# Side-chain swaps in an antibody Fv against a RelE/ParE family toxin

The target, a type II toxin-antitoxin system RelE/ParE family toxin from Pseudidiomarina: MTTIVNYSDSFISQLDAEFNYLRKKVGSRASSEWLAQIMKRFETKVKPFPLSCPRCDEAMVLGYDNYYEYIDAKSQCRVIYRFNEQVTALLFIRTRQDLRDQLFQLVLMSP

The starting antibody Fv: VH: QVQLVQSGAEVKKPGASVKVSCKASGYSFSASNIHWVRQAPGQGLEWMGYIALRNGNTKYNEKFKGKATMTSDTSASTAYMELSSLRSDDTAVYYCARSFITMSELRYWGQGTTVTVSS VL: DIVMTQSPSTLSASVGDRVTITCKASQSINKKLAWYQQKPGKAPKLLISDADILDSGVPSRFSGSGSGTEFTLTISSLQPDDFATYFCQQYKSFPLTFGQGTKLEIK

Backbone model:
């Protein structure tokens, strides 16, 4: 059994920003292939095993224990996701800078 | 390898409808936008709209609102475009194409589906 | 809608020639422009993104330039494989729009 993976607007906005950054460095083809592989590895990990990633410490500080952090070994990019019967990918980040603030805003805006 | 494989050619009479499929492989289906582009015989390319695969949201060129309906089936990794009330000037090759983000180049293209509308 | 106007509509040239195809936008699109090559019976193929970034695997004789409203595609030394139709396309705003195409023919 595999779970459904949903992508939030904040995740897609951050992915779009990373694509626009990378295509200036290595071109559009390489950038899209690189990011698509990160997405594929993320889905391969969490669709069958949504609880297999470490819990997100920043969310735990805010009182939420159903947030998780996937770290992609090749790119070191991170996906912060919530699990409640389904996976919701909330953030796509290269660094954990301002992660607590981003999670706080997402929690307030997403009942 | 990213591939978009479209359904085969169709011959229809005026007034009928047609549903063209676009099966995607080799990437995360839900992280993409699938665009539809038409090319009438001997003519240029015309953007019809896209469907965002993450949530099924669509954006149509106003010219094709009411004519085209774009849908998707994530379990089949397939996007669809249905054309209704076909007329002879709907005769064209219809391409699906993928962009990685909403406003980006169309990097991967299907082989095209020829739709011929004749009486 | 942003209108993309290509010139010329048809271009006759010989192998080895340098050719330039122009694309004009009806309003600024910054560098949000792609160039495609299309051969008869085939889907378009991406050549250049963001006005001047050559796609991987495209021969280095192809180049693009421009920003704002005027853009060019240049082929520095035509090869037999380059005889095709070329389209520009803007992705600054919806609806996405293509130029009418430039057919590059053997002289």
């Amino acid at each position: 059994m595999t779970t459904i993976v949903n992508y939030s607007d904040s995740f897609i906005s951050q992915l779009d920003a990373e694509f626009n950054y990378l295509r200036k460095k290595v071109g559009s083809r390489a950038s899209s292939e690189w990011l698509a592989q990160i997405m594929k590895r993320f889905e391969t990990k969490v669709k069958p095993f949504p609880l297999s990633c470490p819990r997100c410490d920043e969310a735990m500080v805010l009182g939420y224990d159903n947030y998780y952090e996937y770290i992609d070994a090749k790119s070191q990019c991170r996906v912060i996701y919530r699990f409640n019967e389904q996976v919701t990918a909330l953030l796509f980040i290269r660094t954990r800078q301002d992660l607590r603030d981003q999670l706080f805003q997402l929690v307030l805006m997403s009942p | 390898q990213v591939q978009l494989v479209q359904s085969g050619a169709e011959v229809k009479k005026p007034g009928a409808s047609v549903k063209v499929s676009c099966k995607a492989s080799g990437y995360s289906f839900s992280a993409s936008n699938i665009h539809w582009v038409r090319q009438a015989p001997g003519q240029g390319l015309e953007w019809m709209g896209y469907i965002a695969l993450r949530n099924g949201n669509t954006k149509y060129n106003e010219k094709f609102k009411g004519k085209a309906t774009m849908t998707s089936d994530t379990s089949a990794s397939t996007a669809y475009m249905e054309l209704s009330s076909l007329r002879s000037d709907d005769t064209a090759v219809y391409y699906c194409a993928r962009s990685f983000i909403t406003m980006s180049e169309l990097r991967y293209w299907g082989q095209g589906t020829t739709v011929t509308v004749s009486s | 809608d942003i209108v993309m106007t290509q010139s010329p509509s048809t271009l006759s040239a010989s192998v080895g020639d340098r050719v330039t195809i122009t694309c004009k936008a009806s309003q600024s699109i910054n560098k949000k422009l792609a160039w495609y090559q299309q051969k008869p019976g085939k889907a378009p193929k991406l050549l250049i993104s963001d006005a001047d970034i050559l796609d991987s695997g495209v021969p280095s004789r192809f180049s693009g330039s421009g920003s704002g409203t005027e853009f060019t595609l240049t082929i520095s030394s035509l090869q037999p494989d380059d005889f095709a139709t070329y389209f520009c396309q803007q992705y600054k705003s919806f609806p996405l729009t293509f130029g009418q195409g430039t057919k590059l023919e053997i002289k």

Antibody residues are marked HC (heavy chain) or LC (light chain) and numbered sequentially along each chain. Unmarked residues belong to the target.

The site is largely helical. In the starting design, HC Phe100 of CDR-H3 rests on a mostly nonpolar patch formed by Leu15, Phe19, Ser32, Leu35 and Ala36. Nearby, Arg23 forms salt bridges with HC Glu105 and LC Asp50. Like charges also meet, with LC Lys32 near Arg23 and HC Arg107 near Arg29.

All structures and binding outcomes here are computed predictions, not measurements. Each mutant is made from and compared with the reference, the top-ranked design up to that point.

1. HC Ser28Ala and HC Ser30Leu in CDR-H1, with HC Ser104Thr in CDR-H3, are predicted to diminish binding. In the reference, HC Ser28 hydrogen-bonds to Glu43, while the other two serines only graze the target. The mutant cannot be placed reliably on the toxin, and no single swap can be blamed. The starting design remains the reference.

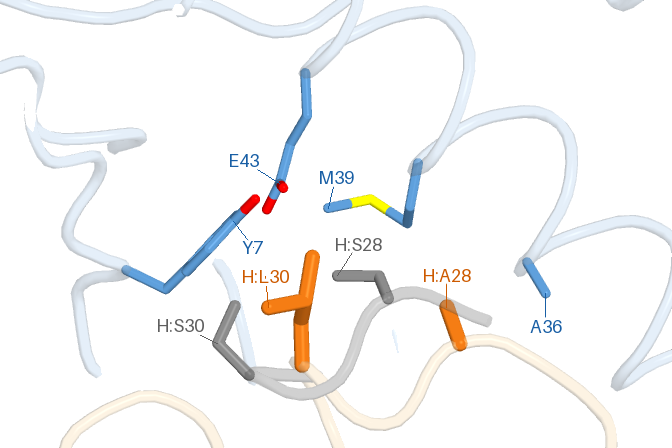
HC Ser30Leu and HC Ser28Ala, with old side chains in gray, new ones in orange, and target Tyr7, Ala36, Met39 and Glu43 in blue. The close-ups each come from a single predicted structure, whose polar contacts are dashed; the description keeps to bonds found in a majority of the models.

2. HC Ser30Thr leaves predicted binding about the same. Threonine keeps the hydroxyl and adds a methyl group, but like serine it only brushes Tyr7 and Glu43. The swap is not kept.

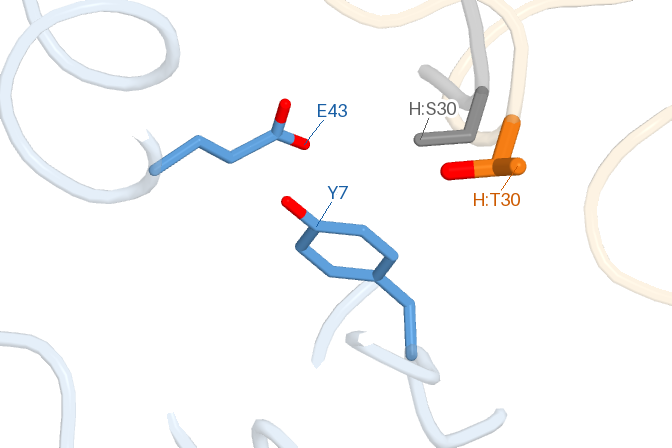
HC Ser30Thr with target Tyr7 and Glu43.

3. HC Ser104Ile makes little difference to predicted binding. Isoleucine lies against Phe19 and Arg23, which serine hardly reaches. Elsewhere, HC Ala31 meets Ala36, HC Arg54 meets Leu15, and the charge of HC Arg107 is no longer close to Arg29. These changes look favorable, so the contacts do not explain the flat result. The reference stands.

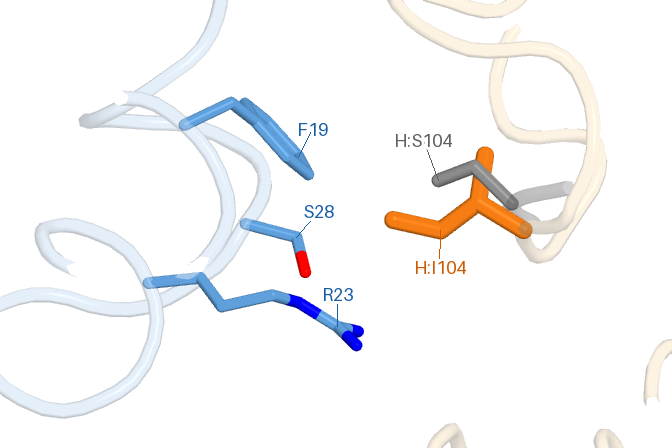
HC Ser104Ile with target Phe19, Arg23 and Ser28.

4. HC Met103Ser, in CDR-H3, is predicted to boost binding. Methionine only skims Arg23, whereas serine sits against Phe19 in a shifted pose. HC Ile101 trades Asp16 and Phe19 for Met39, HC Thr102 reaches Asp16, and HC Ala31 meets Ala36, although HC Glu105 loses its salt bridge to Arg23. The smaller side chain may let the whole loop seat better. This mutant becomes the reference.

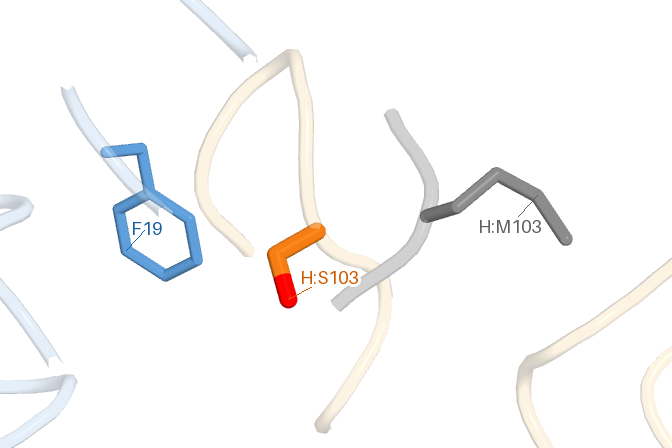
HC Met103Ser with target Phe19, the old binder laid onto the new pose.

5. HC Glu105Val, in CDR-H3, is predicted to diminish binding sharply. In the current reference, the glutamate has only glancing contact with target Phe19 and Ser28, and the mutant has no dependable pose, so contacts do not account for the size of the loss. A branched, uncharged side chain may suit neither the loop's shape nor this arginine-bearing surface. Glutamate stays.

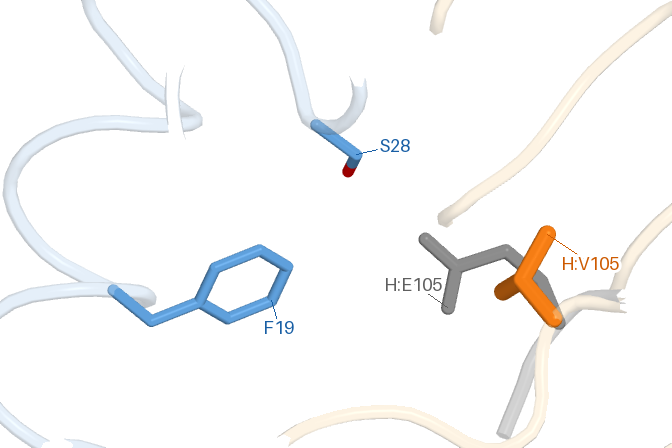
HC Glu105Val with target Phe19 and Ser28, the mutant laid onto the earlier design's pose.

6. HC Thr102Trp, also in CDR-H3, is predicted to diminish binding. Threonine rests against Asp16, but the tryptophan mutant's placement is too uncertain to assign contacts. Its bulky indole ring may simply not fit, and the swap is dropped.

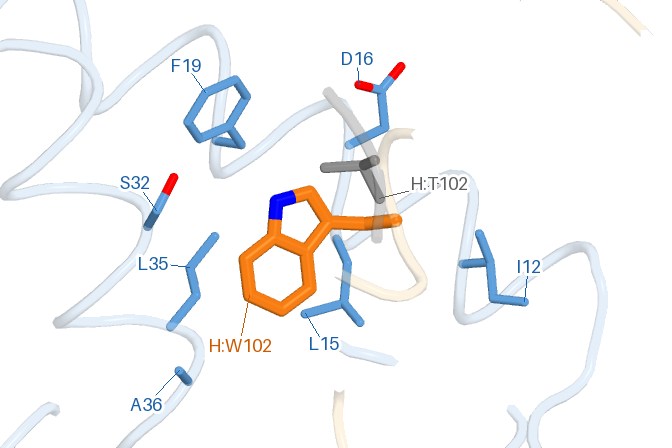
HC Thr102Trp with target residues including Ile12, Leu15, Asp16 and Phe19.

7. Together, HC Ala31Tyr in CDR-H1, HC Phe100Tyr in CDR-H3 and LC Lys32Leu in CDR-L1 are predicted to diminish binding greatly. In the reference, HC Ala31 touches Ala36 and Met39, HC Phe100 covers the nonpolar patch, and LC Lys32 lies near Arg23. No trustworthy pose emerges for the mutant. Crowding at HC position 31 or a buried hydroxyl at HC position 100 could outweigh any relief of charge repulsion, but the effects cannot be separated. None of the swaps is kept.

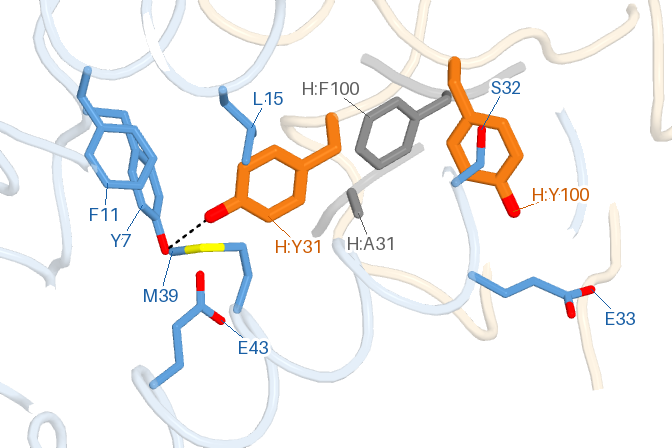
HC Phe100Tyr and HC Ala31Tyr with target residues including Tyr7, Leu15, Ser32 and Met39.

8. HC Thr102Val is predicted to boost binding. Valine has nearly the shape of threonine, with a methyl in place of the hydroxyl, and it keeps the Asp16 contact while adding Leu15 and Phe19. Read alongside the tryptophan result, this suggests a position that prefers a side chain both nonpolar and compact. The swap joins the reference.

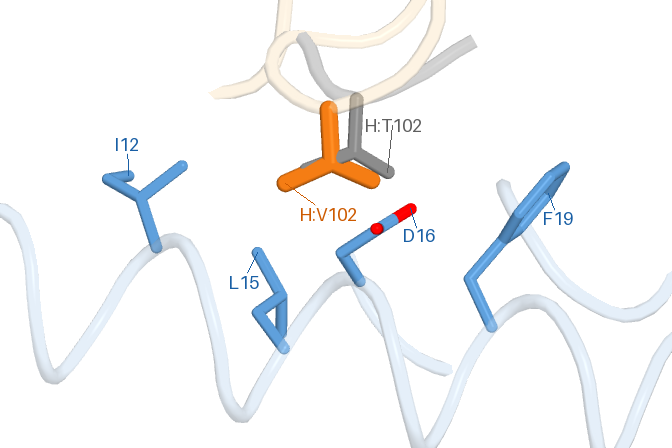
HC Thr102Val with target Ile12, Leu15, Asp16 and Phe19.

9. HC Arg107Ser, in CDR-H3, brings a predicted boost in binding. The arginine lies against target Ser28 and Arg29, whereas the serine makes a backbone hydrogen bond with Arg29. HC Glu105 also regains its salt bridge to Arg23, LC Ser49 hydrogen-bonds to target Ser28, and LC Ile53 contacts Arg23. Removing a long, positive side chain probably lets the antibody settle against the target's arginines. This mutant is the new reference.

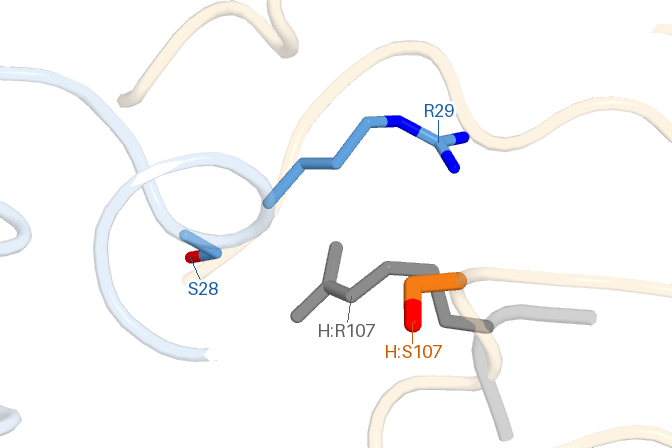
HC Arg107Ser with target Ser28 and Arg29.

10. With HC Ala31Leu, binding is predicted to diminish. Leucine keeps Met39 but exchanges Ala36 for Tyr7, and HC Ile101 loses Leu15 and Met39. HC Ser107 gives up its hydrogen bond to Arg29 for simple contact, and gains such as a hydrogen bond from HC Arg98 to Ser32 do not compensate. The larger side chain may pry its neighbors off the target. Alanine stays.

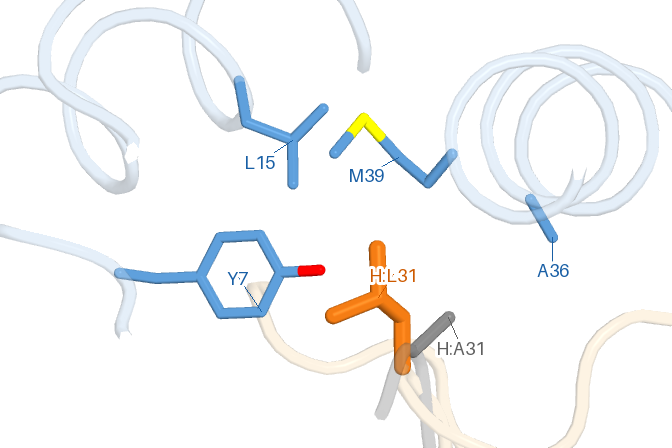
HC Ala31Leu with target Tyr7, Leu15, Ala36 and Met39.

11. LC Asp52Ser, in CDR-L2, is predicted to be roughly neutral. Neither side chain keeps in contact with the target. Nearby, LC Asp55 gains a hydrogen bond to the backbone of target Ser28, while LC Ser49 and HC Ser107 lose their hydrogen bonds. The reference is unchanged.

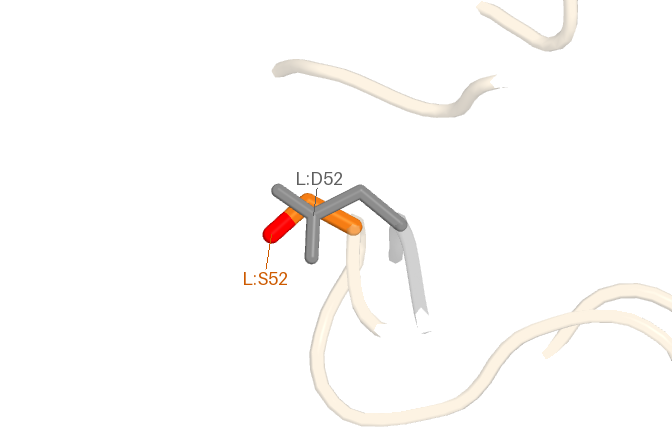
LC Asp52Ser, with no target residue close enough to be drawn.

12. HC Glu105Asp holds predicted binding about level. The shorter acid keeps the salt bridge to Arg23 but loses the hydrogen bond to target Ser28, while HC Tyr27 gains one to the backbone of Ser32. Given the valine result, charge seems to matter more than length here. Glutamate is retained.

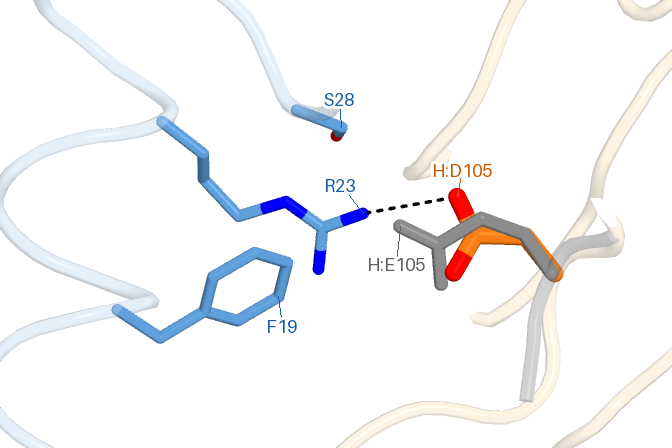
HC Glu105Asp with target Phe19, Arg23 and Ser28.

13. After HC Ser28Asp, predicted binding is essentially unchanged. The serine now lies against Lys40, but aspartate contacts Ala36 instead and forms no salt bridge with that lysine. Elsewhere, HC Arg98 gains a hydrogen bond to Ser32, while HC Ser107 and LC Ser49 lose theirs to the target. The swap is not carried forward.

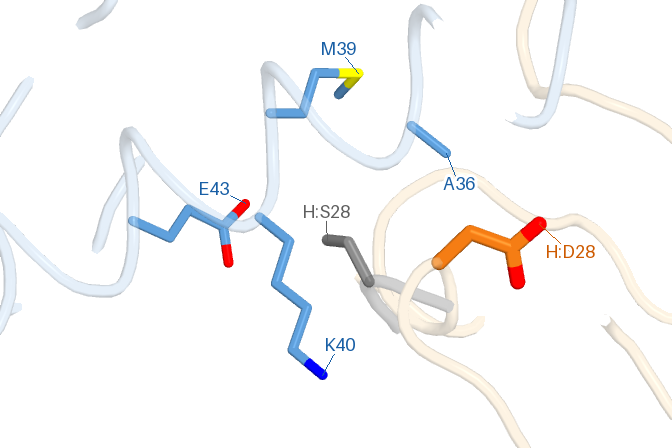
HC Ser28Asp with target Ala36, Met39, Lys40 and Glu43.

14. LC Ser49Thr, in the framework beside CDR-L2, has no clear effect on predicted binding. Threonine touches target Ser28 without serine's hydrogen bond, and HC Ile101 loses Met39. That hydrogen bond therefore seems dispensable. The reference stays as it is.

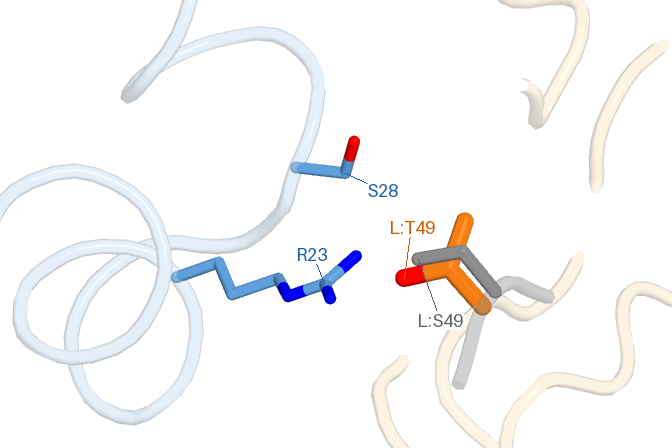
LC Ser49Thr with target Arg23 and Ser28.

15. HC Tyr27Met and HC Ser28Ile in CDR-H1, with LC Ser49Asp, are predicted to boost binding. HC Met27 gives up the tyrosine's contacts with Glu33 and Ala36, but HC Ile28 spans Ala36, Gln37 and Lys40, where serine meets only Lys40. LC Asp49 keeps the hydrogen bond to target Ser28 and adds a salt bridge to Arg23. Broader packing and better charge pairing are both plausible causes, though neither is isolated. All three swaps enter the reference.

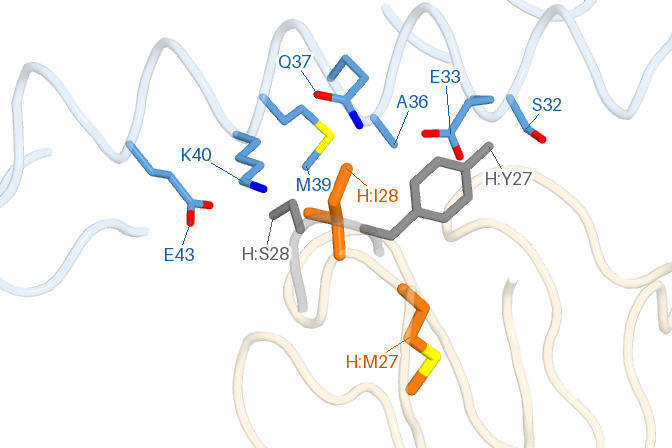
HC Ser28Ile and HC Tyr27Met with target residues including Glu33, Ala36, Gln37 and Lys40.

16. HC Ile28Ser, HC Ala31Gly and LC Asp49Ser are together predicted to diminish binding steeply. HC Ser28 retains only Ala36, while HC Gly31 loses Ala36 and scarcely reaches Met39. LC Ser49 makes neither the salt bridge to Arg23 nor the hydrogen bond to target Ser28. Packing and polar contacts thin out together, so the loss cannot be assigned to one swap. The mutant is set aside.

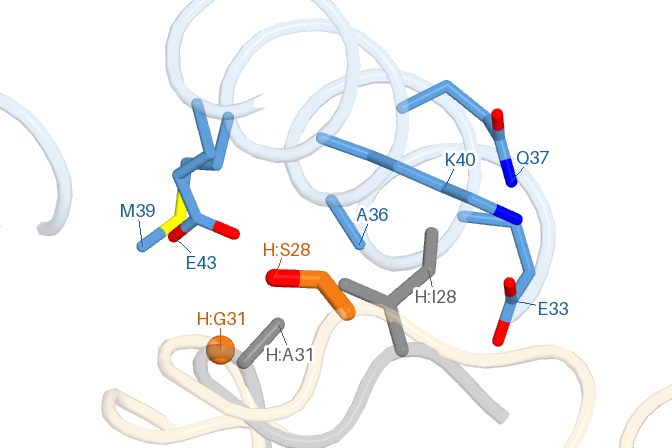
HC Ile28Ser and HC Ala31Gly with target residues including Ala36, Gln37, Met39 and Lys40.

The best design overall is mutant 15, which has a confidently modelled interface and is predicted to bind far better than the start. It carries HC Tyr27Met, HC Ser28Ile, HC Thr102Val, HC Met103Ser, HC Arg107Ser and LC Ser49Asp.

Its sequence: VH: QVQLVQSGAEVKKPGASVKVSCKASGMIFSASNIHWVRQAPGQGLEWMGYIALRNGNTKYNEKFKGKATMTSDTSASTAYMELSSLRSDDTAVYYCARSFIVSSELSYWGQGTTVTVSS VL: DIVMTQSPSTLSASVGDRVTITCKASQSINKKLAWYQQKPGKAPKLLIDDADILDSGVPSRFSGSGSGTEFTLTISSLQPDDFATYFCQQYKSFPLTFGQGTKLEIK

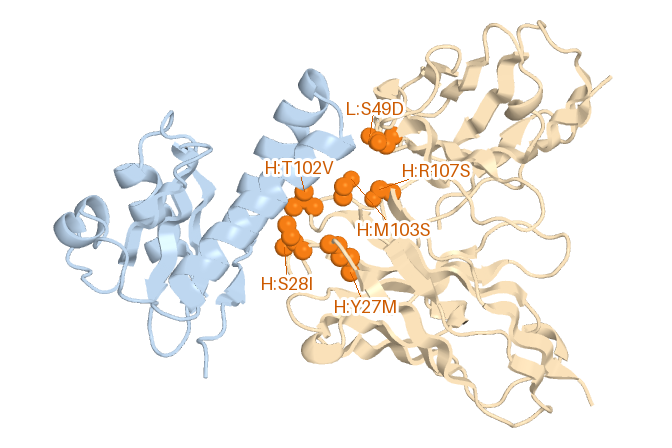
The whole final complex, with the target in pale blue, the binder in pale orange, and side chains that differ from the start as orange spheres.

Against this target, the predictions favor a closely fitted nonpolar core over Leu15, Phe19, Leu35, Ala36 and Met39. HC Phe100, HC Ile101 and the compact HC Val102 supply it, flanked by the small HC Ser103 and HC Ala31. HC Ile28 extends the contact along the helix to Lys40, though its support comes only from combined swaps.

Around Arg23 and Arg29, the predictions favor acidic and small polar side chains. HC Glu105, where aspartate does about as well, joins LC Asp49 and LC Asp50 in pairing with Arg23. LC Asp55, HC Ser107 and HC Tyr108 engage Arg29.

They argue against leucine at HC position 31, tryptophan at HC 102, methionine at HC 103, valine in place of the acid at HC 105, and arginine at HC 107. Tyrosine at HC 31 or HC 100 and glycine at HC 31 are also suspect, but appear only alongside other swaps.